# An antibody Fv against beta-1,3-glucan-binding protein

Our target is the CBM39 domain of beta-1,3-glucan-binding protein from Plodia interpunctella.

Here is its sequence: YVVPSAKLEAIYPKGLRVSIPDDGFSLFAFHGKLNEEMDGLEAGHWARDITKPKEGRWTFRDRNVKLKLGDKIYFWTYVIKDGLGYRQDNGEWTVTEFVN

And here is the starting Fv, with heavy and light chains each numbered sequentially: VH: EVQLLESGGGLVQPGGSLRLSCAASGFTIDDYNMSWVRQAPGKGLEWVSSIQLNGVFIYYADSVKGRFTISRDNSKNTLYLQMNSLRAEDTAVYYCARGIGGRYDLGGGMGVWGQGTTVTVSS VL: QAVLTQPASLSASPGASASLTCTLRSGIRVRKYSIYWYQQKPGSPPQYLLRYRSDSRKQQGSGVPSRFSGSKDASANAGILLISGLQSEDEADYYCMIYLDDADVFGGGTKLTVL

The predicted pose of the binder on its target:
Amino acid sequence: YVVPSAKLEAIYPKGLRVSIPDDGFSLFAFHGKLNEEMDGLEAGHWARDITKPKEGRWTFRDRNVKLKLGDKIYFWTYVIKDGLGYRQDNGEWTVTEFVN
Amino acid sequence: EVQLLESGGGLVQPGGSLRLSCAASGFTIDDYNMSWVRQAPGKGLEWVSSIQLNGVFIYYADSVKGRFTISRDNSKNTLYLQMNSLRAEDTAVYYCARGIGGRYDLGGGMGVWGQGTTVTVSS
Amino acid sequence: QAVLTQPASLSASPGASASLTCTLRSGIRVRKYSIYWYQQKPGSPPQYLLRYRSDSRKQQGSGVPSRFSGSKDASANAGILLISGLQSEDEADYYCMIYLDDADVFGGGTKLTVL
Repeated sequence: YVVPSAKLEAIYPKGLRVSIPDDGFSLFAFHGKLNEEMDGLEAGHWARDITKPKEGRWTFRDRNVKLKLGDKIYFWTYVIKDGLGYRQDNGEWTVTEFVN
Repeated sequence: EVQLLESGGGLVQPGGSLRLSCAASGFTIDDYNMSWVRQAPGKGLEWVSSIQLNGVFIYYADSVKGRFTISRDNSKNTLYLQMNSLRAEDTAVYYCARGIGGRYDLGGGMGVWGQGTTVTVSS
Repeated sequence: QAVLTQPASLSASPGASASLTCTLRSGIRVRKYSIYWYQQKPGSPPQYLLRYRSDSRKQQGSGVPSRFSGSKDASANAGILLISGLQSEDEADYYCMIYLDDADVFGGGTKLTVL
């Protein structure tokens, strides 16, 4: 099973939103760092488990972080599907635009 | 004091089975990633298996896949290694090890080691 | 081709320094990995010494003296364990390790003799 790729969005005037489409998960976890590479599969500055989807998506949100163009998010994620864990490693994303 | 105590080693014939136990004290095993590492006589260290994120991820060395099963019982604070279809090359001291950081530190190596239990596979 | 290569043995005098190398296979860049170091004395289980990724990303094991330190030599594609002020109790086997592809991978070990 391949974990769906995460969609990352920088929110104006502040915030980070990370989501994946639902595919029968019981949990979605996001682990990330701002402007710092992950040391393996460490917890990161953001370490959050999402236990319920909304509108067909599993969404992590930090409403307080101020992102700027060129900021990089280094991350890894996992899901639980049918009692088994599945992981997507080596995530990297750069802020190129903002959304509302 | 953080301690790990392995047991269940012994002499077994090829094709036989053995279950190793690792009793943990001074910490709760569901808060850490746990591993088995073995060392054949006169040889180096070989990683065998890990159970990470309280069972969300379970990994095995290629040499033991399909024959060994790692598990835990959080109510007994105990890690297990079920070894089936044993071979002579499985002869080793088996160490139980706890991760260095918390359960999210998946690449955190082994911070605390037990004393080991000896498994001998011989006719 | 071994993932991690360590020299089989190394000798040094009391009070001197020893530099133990852990060379990664071609195609695996030392910059990308934390290098873990373990000490094992005869008849005893291994003990965690330290991990080193960079000067800002390192961790000393509990109770491990500061004379044990980690570094990297990028041109040699190697992790390095430096032991300064060698003492007789530092005579042991030393293993390096990396986390690669969901596995903990050990080097073959270096026997350090303190003469």

Every structure and outcome here is computed, not measured.

## Heavy CDR3 and light CDR2

We begin with heavy Y104G, and with this mutation in place, the binder is predicted to bind worse. Heavy Tyr104, in CDR3, rests against target His31 and Ala43 and hydrogen-bonds to Asp49. Glycine offers neither ring nor hydroxyl, and the complex no longer has a reliable pose. The starting sequence remains our working design.

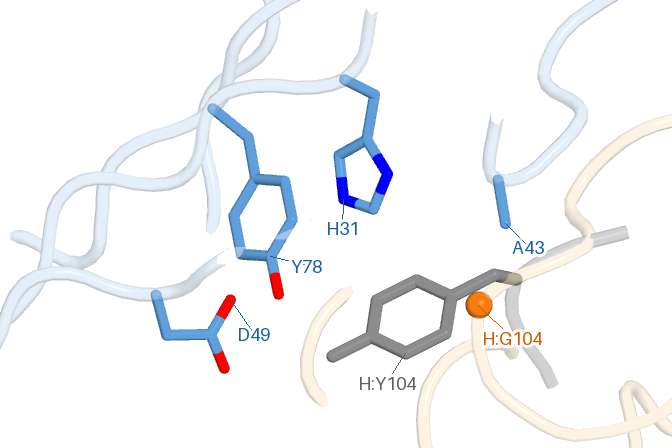
Heavy Y104G, with the old side chain gray, the new residue orange, and target His31, Ala43, Asp49 and Tyr78 blue. Each close-up shows one of several predicted models, with close polar atoms joined by dashes; the text follows the consensus of the predictions, so the two can differ.

The next step, heavy Y104V, seems to hurt predicted binding badly. Valine is hydrophobic, but it is short and branched, and probably cannot cover the surface that tyrosine reaches. With no trustworthy pose to inspect, that is only an inference. We keep tyrosine.

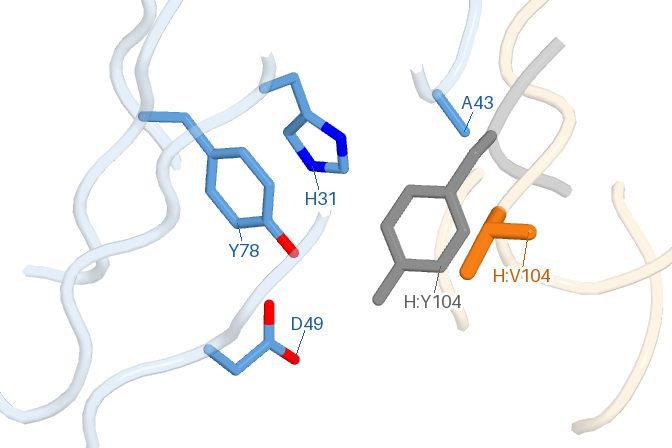
Heavy Y104V beside target His31, Ala43, Asp49 and Tyr78.

Once light R53K is made, in CDR2, the modelled interaction stays about as it is in the working design. Arginine forms salt bridges with target Glu37 and Asp39 and hydrogen-bonds to the Met38 backbone. Lysine keeps only the Asp39 bridge, so a positive charge beside this acidic loop may be enough. Among other shifts, heavy Tyr104 loses its bond to target Asp49, suggesting that bond is dispensable. Arginine stays.

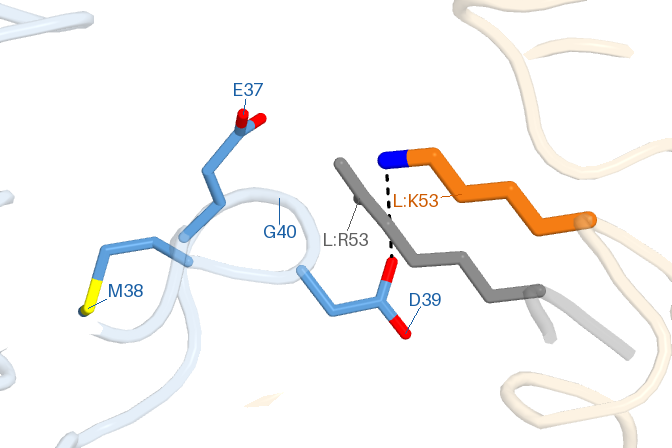
Light R53K with target Glu37, Met38, Asp39 and Gly40.

## Heavy CDR2 and the target's strands

With heavy F57I in place, the binder is expected to bind far worse. Heavy Phe57 lies across target Tyr78, Gly85, Tyr86 and Arg87, whereas the isoleucine variant cannot be placed with confidence. Both residues are hydrophobic, so the broad, flat ring is probably what suits these strands. We retain it.

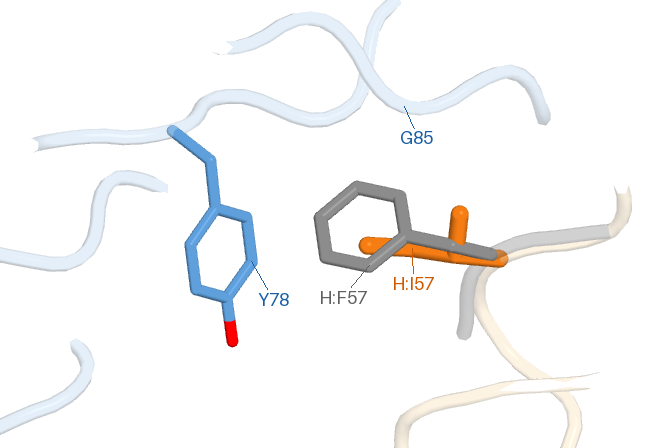
Heavy F57I near target Tyr78 and Gly85, with the old binder laid onto the new pose.

## Heavy CDR3 and the loop around target Leu41

Now take heavy D105W, which seems to hurt predicted binding severely. The aspartate only grazes target Leu41, yet tryptophan leaves us without a dependable pose. So faint a contact does not explain the drop; perhaps the large ring disturbs the shape of CDR3. We set it aside.

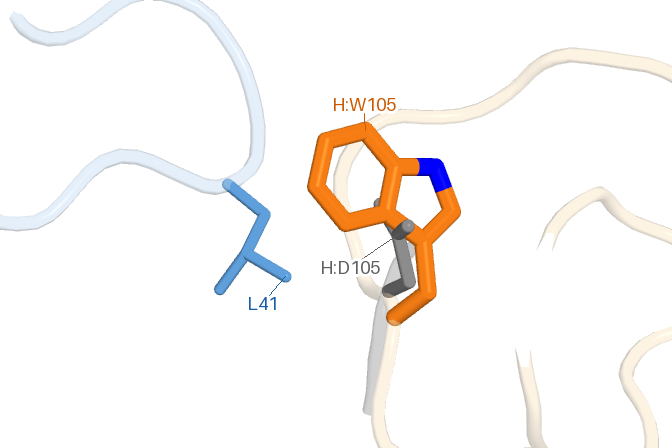
Heavy D105W near target Leu41, with the old binder superimposed on the new pose.

Once heavy G107Q is made, the modelled interaction is strengthened. Glycine merely brushes target Leu41, while glutamine reaches Asp39 and Glu42. Heavy Tyr104 loses touch with target Ala43, and light Arg53 loses its bond to the target's Met38 backbone. Presumably, filling the space beside this acidic loop with an uncharged side chain outweighs those losses. This becomes our working design.

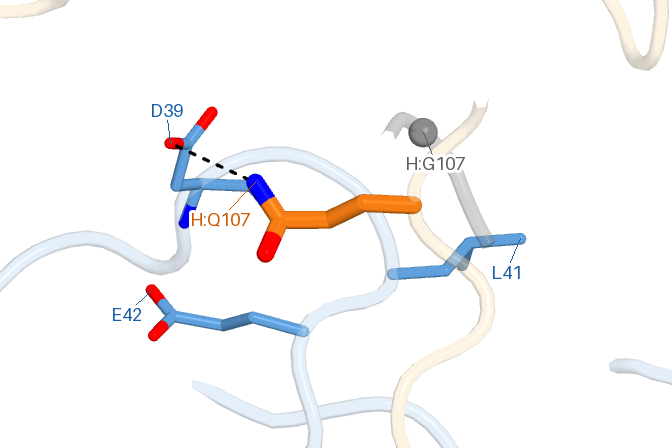
Heavy G107Q with target Asp39, Leu41 and Glu42.

With heavy D105Y in place, the binder is predicted to bind worse. Aspartate sits at the edge of target Leu41, Glu42 and Ala43, while tyrosine finds no lasting contact. Some contacts appear elsewhere, but heavy Tyr104 leaves target His31 and heavy Gln107 leaves target Glu42. Again, a bulky residue here may unsettle its neighbours, and aspartate stays.

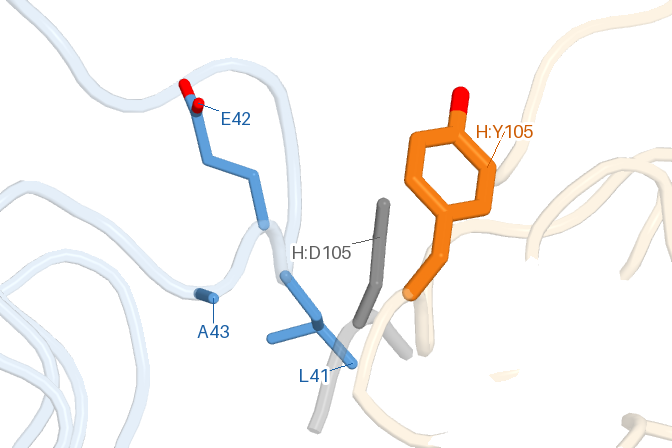
Heavy D105Y with target Leu41, Glu42 and Ala43.

Heavy Y104G, now alongside heavy Gln107, seems to hurt computed binding. Tyrosine leans on target His31, whereas glycine only skims that residue and the nearby surface. Light Arg31 also loses its salt bridge to target Glu37, and light Tyr99 its contact with target Leu41. In this setting the ring appears to help seat the binder, and we keep it.

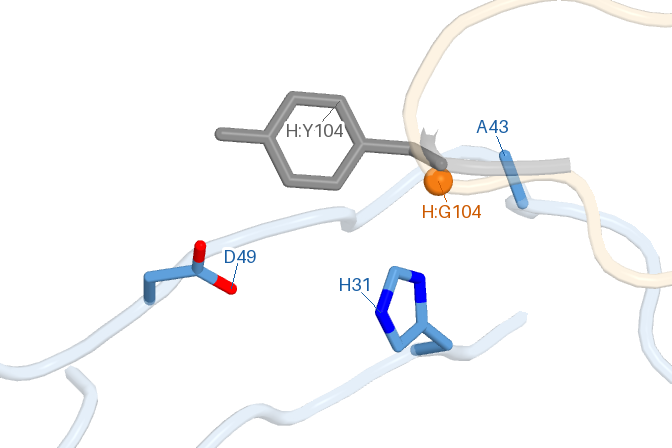
Heavy Y104G with target His31, Ala43 and Asp49.

Once heavy Q107V is made, the predicted interaction is roughly preserved. Glutamine touches target Asp39 and Glu42; valine touches Leu41 and Glu42. Other contacts trade off, with heavy Leu106 losing its backbone bond to target Leu41 and heavy Arg103 gaining a hydrogen bond to target Tyr78. Occupying this space may matter more than having an amide. Glutamine remains in the working design.

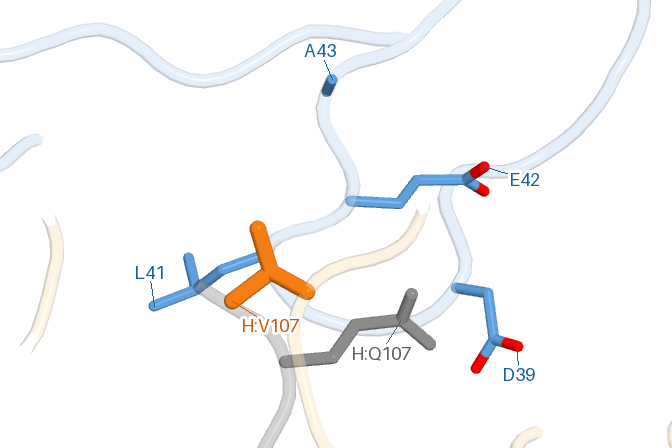
Heavy Q107V with target Asp39, Leu41, Glu42 and Ala43.

## Heavy CDR2 and its neighbour, CDR3

With heavy Q52N in place, the binder is expected to bind better. Neither glutamine nor the shorter asparagine touches the target consistently from this CDR2 position. Elsewhere, heavy Val56 gains contact with target Gly85 and heavy Asp105 with target Glu42, while heavy Leu53 leaves target Tyr78 and heavy Gln107 leaves target Asp39. The effect looks indirect, perhaps a resettling of the loops. We carry asparagine forward.

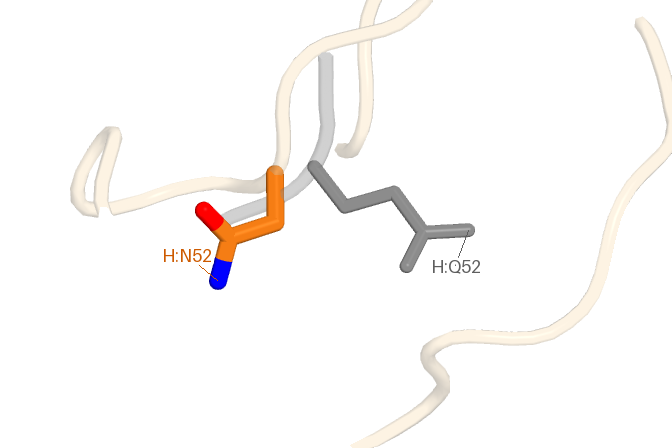
Heavy Q52N, with no target residue close enough to draw.

On this background, heavy Y104G seems to help predicted binding. Look at where the tyrosine sits beforehand: against target Ala43, Ala47, Arg48 and Asp49, and no longer on His31. Glycine just grazes target His31 and Trp76, and heavy Gln107 loses packing against target Leu41, so new contacts do not explain the gain.

Only heavy Q52N separates this step from the previous test of glycine. One reading is that the loops now sit differently, and the ring has turned from a support into a constraint. Glycine joins the working design.

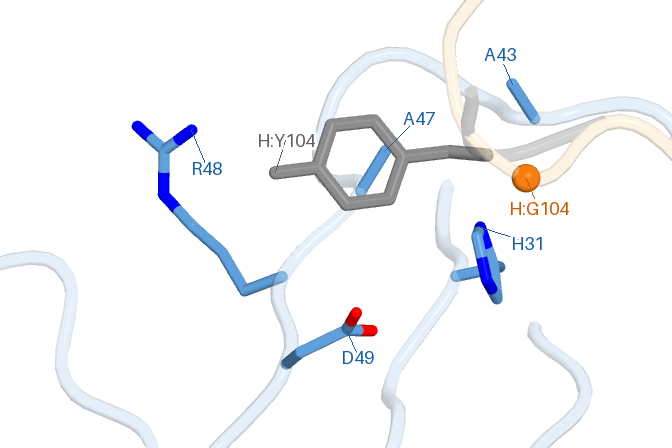
Heavy Y104G with target His31, Ala43, Ala47, Arg48 and Asp49.

## The heavy and light CDR3 loops

Once heavy I100L is made, the computed interaction is essentially unchanged. Neither residue holds a contact with the target, and swapping these similar hydrophobic side chains alters none elsewhere. We stay with isoleucine.

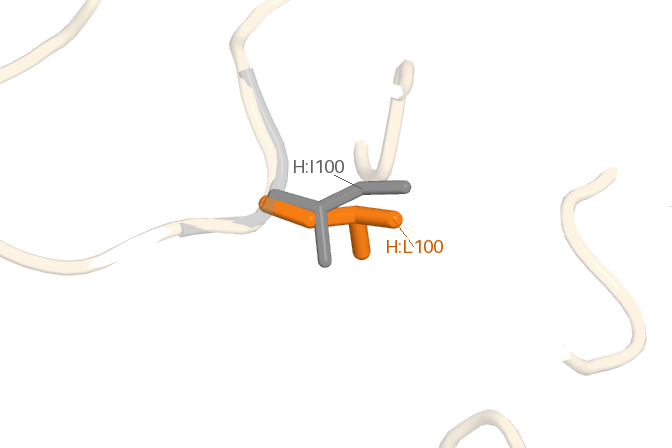
Heavy I100L, with no target residue near enough to show.

With heavy D105I in place, the binder is predicted to bind far worse. By now the aspartate nestles against target Glu42 and Ala43 and hydrogen-bonds to the Ala43 backbone. Isoleucine cannot make that bond and instead meets target His31, Trp76 and Tyr78. Heavy Arg103 loses its salt bridge to target Asp49, and heavy Asn54 its hydrogen bond to target Tyr78. The new hydrophobic packing apparently costs a more useful polar arrangement, so aspartate stays.

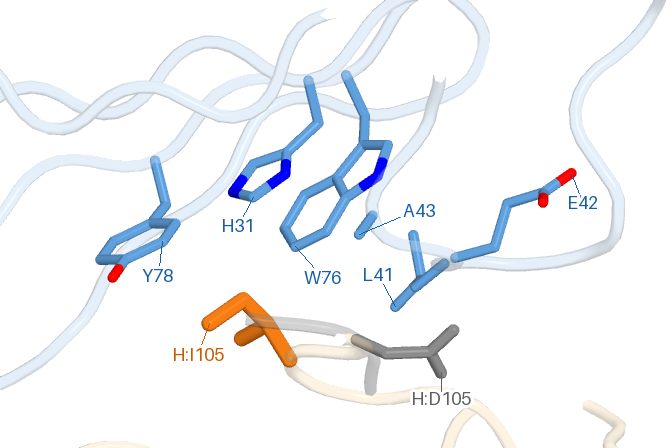
Heavy D105I with target His31, Leu41, Glu42, Ala43, Trp76 and Tyr78.

Light L100Y, in CDR3, seems neutral for predicted binding. Neither side chain engages the target steadily, which may explain the tolerance. Heavy Arg103 exchanges its bridge to target Asp49 for a bond to the Ala47 backbone, so that bridge alone does not look decisive. We keep leucine.

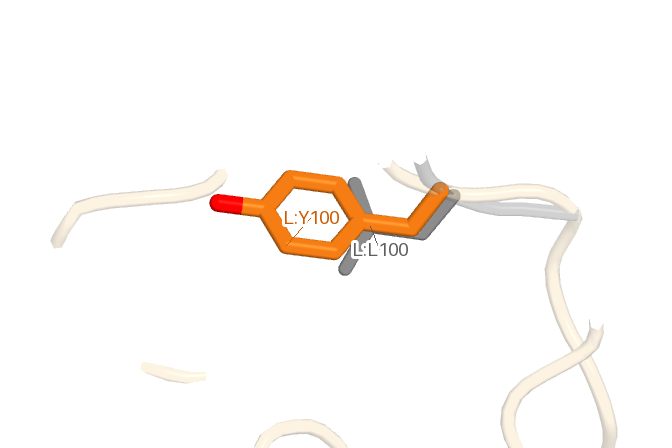
Light L100Y, with no target residue within drawing distance.

Once heavy G102L is made, the modelled interaction is undermined. Both residues only brush target Ala43, but hydrogen bonds shift around them. Although some new ones form, heavy Asp105 loses its bond to target Ala43, and heavy Gln107 its backbone bond to target Leu41. Glycine may permit a loop shape that leucine resists, and we retain it.

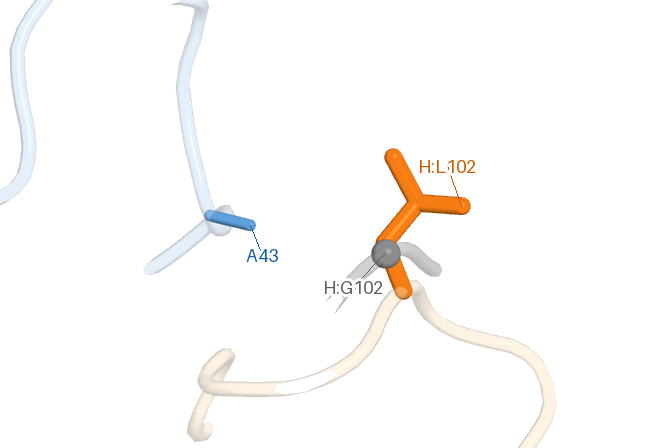
Heavy G102L beside target Ala43.

## The whole interface

The best design overall carries heavy G107Q, Q52N and Y104G. It has a confidently modelled interface and is predicted to bind far better than the start.

Here is its sequence: VH: EVQLLESGGGLVQPGGSLRLSCAASGFTIDDYNMSWVRQAPGKGLEWVSSINLNGVFIYYADSVKGRFTISRDNSKNTLYLQMNSLRAEDTAVYYCARGIGGRGDLQGGMGVWGQGTTVTVSS VL: QAVLTQPASLSASPGASASLTCTLRSGIRVRKYSIYWYQQKPGSPPQYLLRYRSDSRKQQGSGVPSRFSGSKDASANAGILLISGLQSEDEADYYCMIYLDDADVFGGGTKLTVL

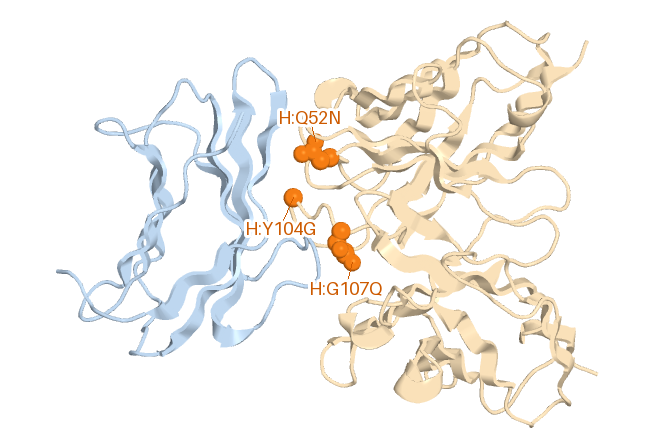
The final complex, with the target pale blue, the binder pale orange, and side chains that differ from the start as orange spheres.

So what does this target want? On its strands around Tyr78 and Gly85 to Arg87, the predictions favor a flat aromatic ring at heavy 57. Along its loop from Asp39 to Ala43, they favor small, polar aspartate at heavy 105 and an uncharged side chain, glutamine or valine, at heavy 107. Facing target Asp39, either arginine or lysine serves at light 53.

Other modelled contacts are untested by mutation. Heavy Leu106 supplies hydrophobic packing against target Leu41 and Trp76, light Arg57 pairs with target Glu36 and Glu42, and light Asp102 pairs with target Arg87.

Behind those contacts, the predictions favor asparagine at heavy 52 and glycine at heavy 102, with glycine at heavy 104 only once that asparagine is present. They argue against losing the ring at heavy 57, putting a bulky hydrophobic residue at heavy 105, or assuming that a mutation behaves the same way after a neighbouring loop has changed.